Mutating a minibinder against a Sphaerochaeta methyltransferase type 11

Target sequence: MQIHPWQSIQLSDYEAHMSMDDIRQLQTLNDSMREQLQCYRTETIIILGVCAGNGLEHVDTSITRILYGVDINTDYLQMASLRHHGLSDIFVPLACNVAQEAEKLPHAQLVIANLFVEYIGYEAFKHAVTCIDPSYVSLIIQQQTGDVFVSTSPYQDAFSHLQEILHPITEEGIISALKAIDYCYCFRKQMDLPNHKYFVRLDFKRLD

Starting binder sequence: MKELEIKLEILEAKLEVLRETIIKLSKEVFETGSSEAEEAQAFAIAEHSETFRKEFKVKKKIKELKQ

Computed backbone of the complex, before any changes:
């Protein structure tokens, strides 16, 4: 029986790595989540790869009635629920392998997928979006020069198996993939990071 | 138009009951790990998603009739 690479990463190692001063990915993702949620004010939201809930404090509970948090790692989902117990009236953690079980995903008006598409690839992500049938998709992908996706840190050994599931994703590729299922690109924002890396946020709206 | 507005009211009431059920079951799953609660939640989520799609279609028809 094989454990999924994301199920093997201790949350403390993940968060320590992502928040280091010379990586700063956790902080950047938090700020980006605030902007994504402010931009699309919907009653139903699904977050693919919610992890331990970084950014959920930015959800406006006067608007959002259901917030689905999807992750394959149940320890992450438990921590998200504990950290955000003030959201218990709207938050629904869902353990799901999106690459294999997308038909189990609920409908939601907004999909947020930050640093997620890289781990399932275009075709699985297209299928997930089709199953969810959202009005809006907001996603973030990491771009860099060179071949190393996981930055160097004292914690990098915890991430050693992620290469096994990594897919090459480009802006042009994801724009083309979502256009094929009637989602039109409508917004781009670049966020620079240390170590010659940057995030690109891309938003899409369903035609109709 | 009156029939569509009544249908919309019924769908909205159903969505609220399903939302409350989903949240109640989510808390039960978190607290107990009950597989029975997980299965019930999956059914409620599927019903909520289907009902939301029906409501969307009704809202669209009402908007079209108003121009």

All structures and outcomes below were predicted by a structural model and, though plausible, have not been checked by experiment.

Trial 1. F52Y added a hydroxyl to Phe52, which lay in the binder's second helix against target His107 and Gln109. Computed binding was essentially unchanged, so the starting design remained the running best. Tyrosine kept those contacts and hydrogen-bonded to Gln109, a gain perhaps offset by stripping water from the hydroxyl.

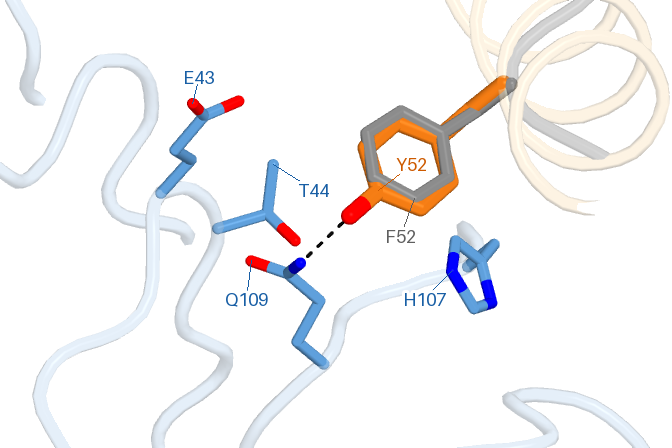
F52Y near target Glu43, Thr44, His107 and Gln109, with the old side chain gray, the new one orange and target residues blue. Dashes in these pictures mark polar contacts in a single prediction; only those that persist from model to model count as bonds in the text.

Trial 2. S49F replaced a second-helix serine that touched target His107 and hydrogen-bonded to its backbone. The mutation was predicted to weaken binding greatly. Phenylalanine still touched His107, but the hydrogen bond vanished and binder Ile45 left target Tyr68. This spot probably suits a small polar group better than a bulky ring.

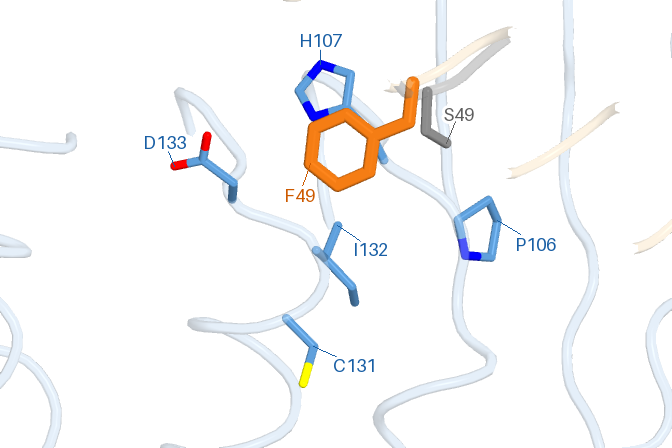
S49F with target Pro106, His107, Cys131, Ile132 and Asp133.

Trial 3. R53F removed the second-helix arginine that formed a salt bridge with target Asp133. The variant ranked far lower. The model could not place it reliably, so its contacts are unknown, but leaving a carboxylate without its positive partner is a likely cost.

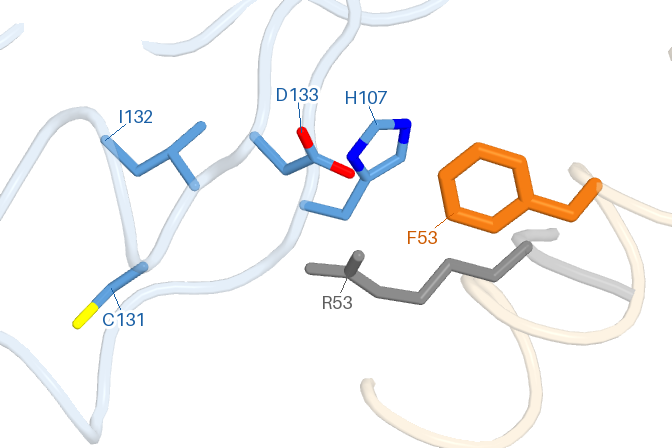
R53F with target His107, Cys131, Ile132 and Asp133.

Trial 4. E16K reversed the charge of Glu16, a first-helix residue salt-bridged to target Arg65. Computed binding went down. Lysine found no lasting partner, and binder Arg19 lost its hydrogen bond to the backbone of target Asp89. An attraction to Arg65 had presumably become a repulsion.

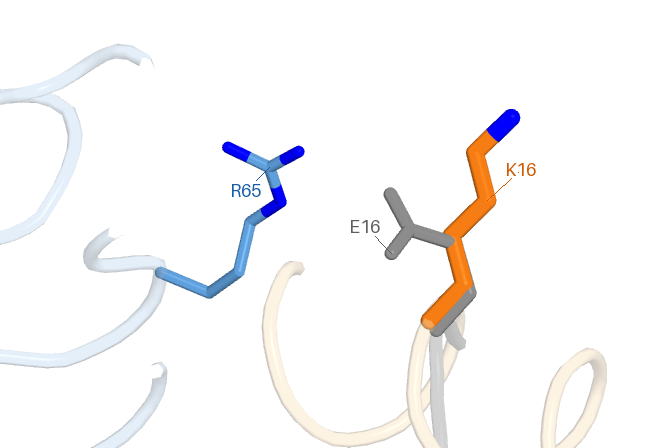
E16K with target Arg65.

Trial 5. I23V shortened a first-helix isoleucine resting on target loop residues Asp89 and Ile90. This was expected to reduce affinity. Valine reached the same residues, so the contacts alone do not explain the drop; with one carbon fewer, it may have fitted less snugly.

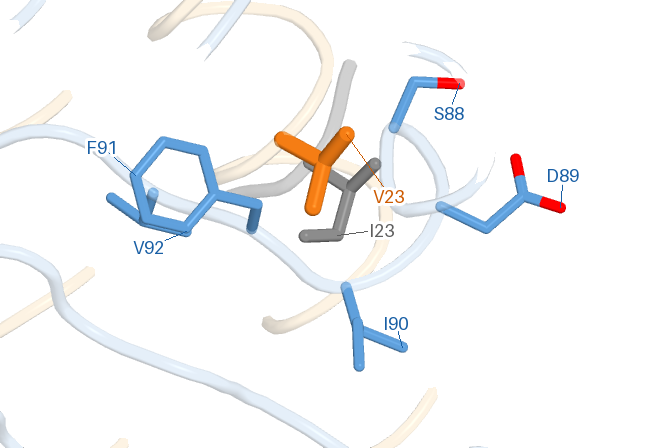
I23V with target residues Ser88 through Val92.

Trial 6. F56E put an acid in place of a second-helix phenylalanine that only grazed target Arg206. The mutation was predicted to strengthen binding, and this variant became the running best. Glu56 lay against target His107 and hydrogen-bonded to it, apparently trading an underused hydrophobic ring for a specific polar interaction.

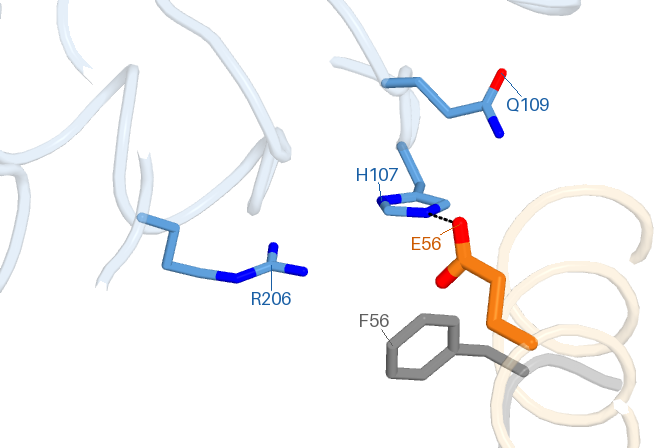
F56E with target His107, Gln109 and Arg206.

Trial 7. F30I changed the first-helix phenylalanine that covered target Gln78, Ser81 and Leu82. It ranked lower than the running best. Isoleucine kept Gln78 and met Pro93 but lost Ser81 and Leu82, and a new salt bridge from binder Lys59 to target Glu43 did not compensate. A short, branched side chain probably spans this surface poorly.

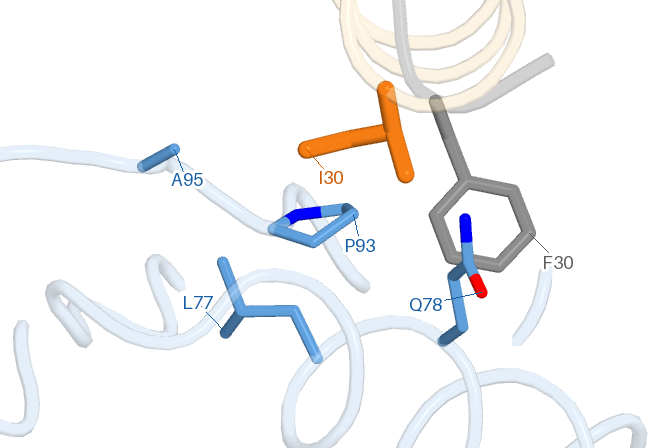
F30I with target Leu77, Gln78, Pro93 and Ala95, the old binder overlaid on the new pose.

Trial 8. I22F enlarged a first-helix residue that touched Val92 on a target strand. Predicted affinity held about level, and the mutation was not kept. The ring also reached target Ile66 and Tyr68, while binder Arg19 gained a hydrogen bond to the target's Arg65 backbone. More contacts evidently need not mean a better design.

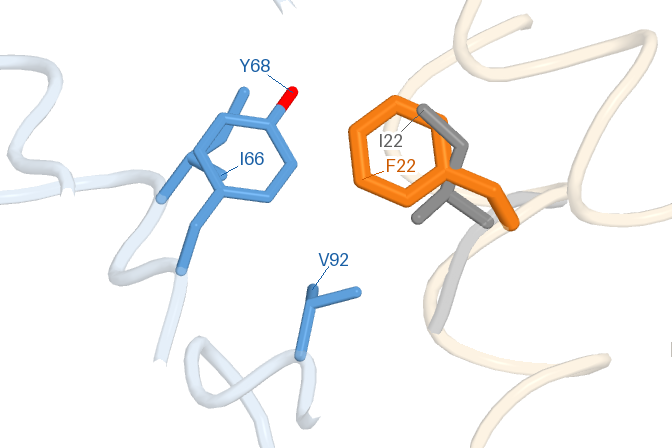
I22F with target Ile66, Tyr68 and Val92.

Trial 9. R19P replaced a first-helix arginine that lay along target Arg65 and Ile66, despite sharing Arg65's charge, and hydrogen-bonded to the Asp89 backbone. The change was computed to be unfavorable. Proline still touched Arg65 and Ile66 but lost the hydrogen bond, and binder Ile22, Phe52 and Arg53 also shed contacts. Lacking a backbone NH, proline may have distorted the helix and shifted the interface.

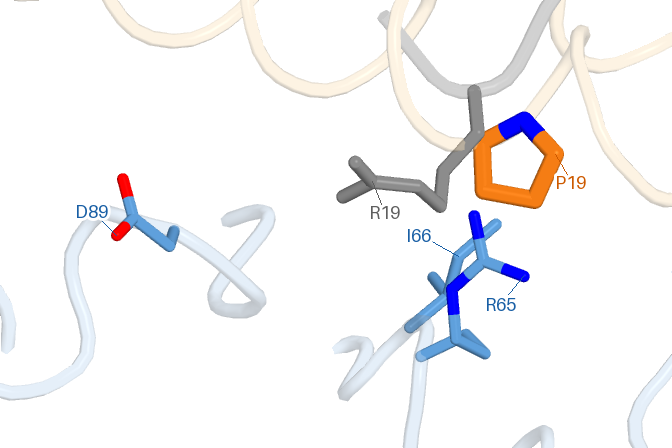
R19P with target Arg65, Ile66 and Asp89.

Trial 10. E56P exchanged the recently introduced glutamate, hydrogen-bonded to target His107, for proline. Computed binding went down sharply. No trustworthy bound arrangement emerged, though proline cannot make that side-chain bond and probably disrupted the second helix too.

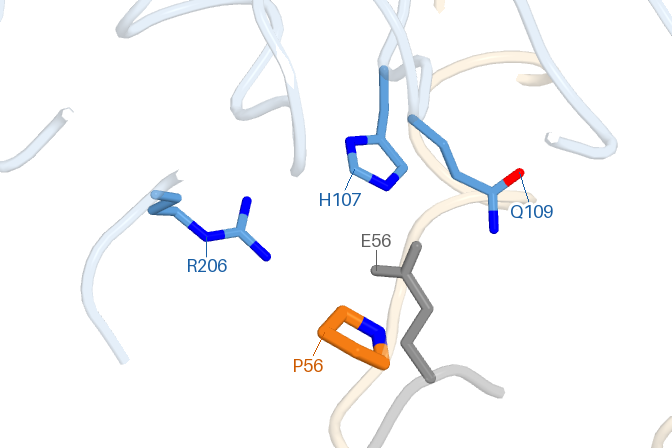
E56P with target His107, Gln109 and Arg206, the variant overlaid on the earlier design's pose.

Trial 11. K59P altered a second-helix lysine that merely brushed target Glu43. This variant ranked far below the running best. Its position on the target was uncertain. With so little direct contact to lose, damage to the helix is the likelier explanation.

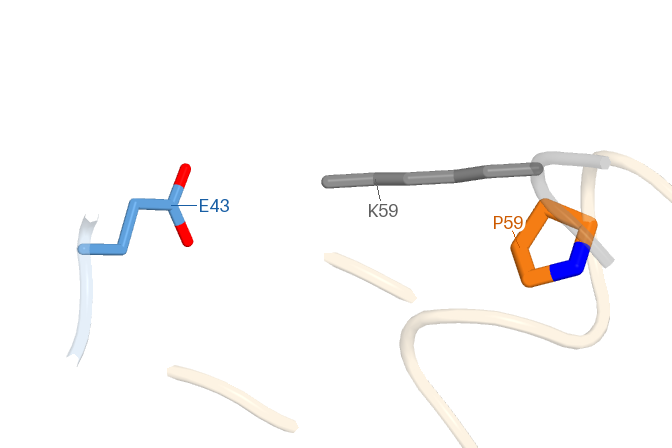
K59P with target Glu43, the variant overlaid on the earlier design's pose.

Trial 12. I22V trimmed the binder isoleucine beside target Val92. The variant ranked about level with the running best, which stayed in place. Valine preserved the Val92 contact. Together with I22F, this suggests that the position tolerates hydrophobic side chains of quite different sizes.

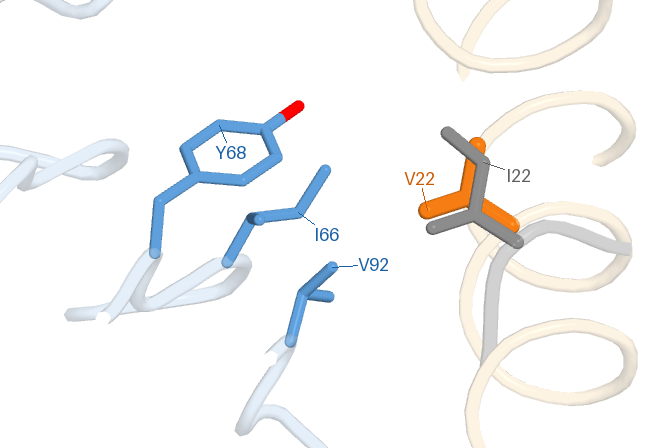
I22V with target Ile66, Tyr68 and Val92.

Trial 13. R19E reversed the charge of the binder arginine that touched target Arg65, Ile66 and the Asp89 backbone. No appreciable change in affinity was predicted, and Arg19 was retained. Glu19 and binder Glu12 both formed salt bridges with Arg65, but binder Glu16 lost its own and binder His48 left Ile66, so gains and losses may have cancelled. Glutamate also gave up the Asp89 hydrogen bond, which points to backbone strain as the trouble with R19P.

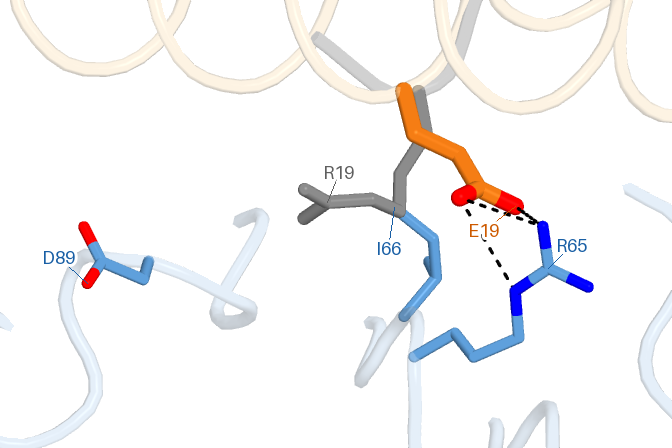
R19E with target Arg65, Ile66 and Asp89.

Trial 14. S26Y enlarged a first-helix serine in faint contact with target Phe91, Val92 and Pro93. The mutation was expected to reduce affinity. Tyrosine leaned on Pro93 and hydrogen-bonded to target Ser81, but binder Phe30 lost Ser81 and Leu82, and binder Lys27 lost target Ser88. The ring seems to have gained its contacts at its neighbors' expense.

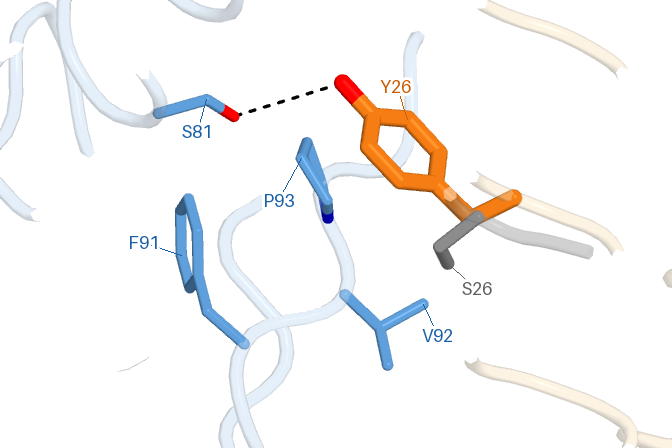
S26Y with target Ser81, Phe91, Val92 and Pro93.

Trial 15. I45Y replaced the second-helix isoleucine that sat against target Tyr68 and Pro106. It was computed to be strongly unfavorable. Tyrosine kept Pro106 and hydrogen-bonded to the target's Lys104 backbone but lost Tyr68, while binder Phe30 moved from target Ser81 and Leu82 toward Leu77 and Pro93. The long, polar-tipped ring probably fitted badly where a compact hydrophobic group had been.

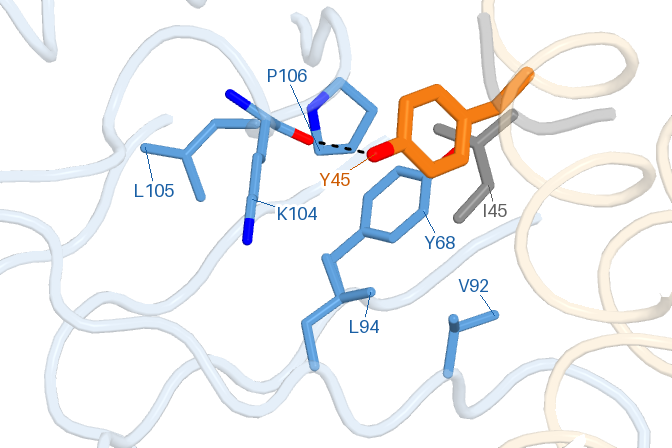
I45Y with target Tyr68, Val92, Leu94, Lys104, Leu105 and Pro106.

Trial 16. E12S removed a first-helix glutamate that had no persistent contact with the target. Computed binding went up, making this the new running best. Serine only skimmed target Arg65. Elsewhere, binder Arg19 moved off Arg65 and Ile66, binder Phe30 gained target Leu77 and Pro93, and binder Phe52 reached target Glu43. The benefit was probably indirect, perhaps from easing the repulsion between Arg19 and Arg65.

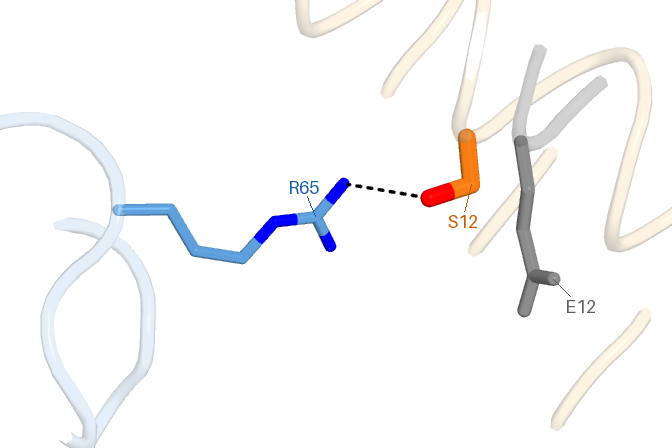
E12S with target Arg65.

Trial 17. F30M swapped the binder ring now touching target Thr74, Leu77, Gln78 and Pro93 for a flexible chain. Predicted binding stayed much the same, and Phe30 was kept. Methionine contacted only Ser81 and Pro93, yet its length may have let it cover the surface better than isoleucine had, although that mutation was tried on an earlier design.

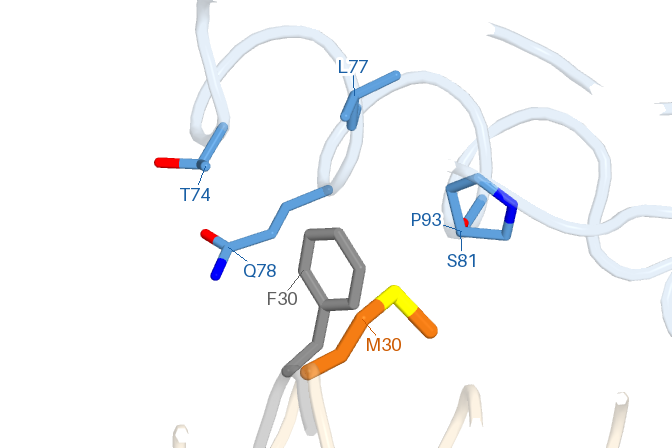
F30M with target Thr74, Leu77, Gln78, Ser81 and Pro93.

The best design overall carried E12S/F56E. It ranked far higher than the starting design, and its interface was modelled with confidence.

Final binder sequence: MKELEIKLEILSAKLEVLRETIIKLSKEVFETGSSEAEEAQAFAIAEHSETFRKEEKVKKKIKELKQ

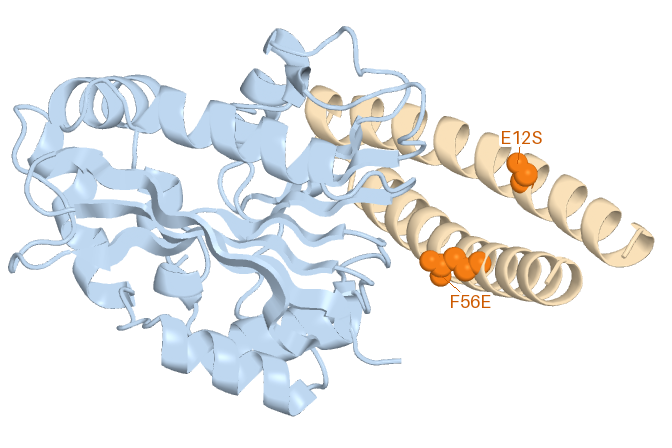
The whole final complex, with the target pale blue, the binder pale orange and side chains that differ from the start as orange spheres.

Against this target, the predictions favor polar partners for the loops alongside well-fitted hydrophobic contacts. On the binder's second helix, they favor a small hydrogen-bonding Ser49 at the target's His107 backbone, positive Arg53 opposite target Asp133, and Glu56 bonding to target His107 and Gln109. Compact, hydrophobic Ile45 suits target Pro106, and binder position 52 accepts either phenylalanine or tyrosine.

On the first helix, the predictions favor acidic Glu16 facing target Arg65, isoleucine over valine at position 23 against target Asp89 and Ile90, and phenylalanine or methionine at position 30 near target Pro93. Serine is preferred to glutamate at binder position 12, while position 22 takes varied hydrophobic residues and position 19 accepts arginine or glutamate. The changes to avoid in the binder are proline within the helices, aromatic rings at positions 26, 45, 49 and 53, and a positive charge at position 16.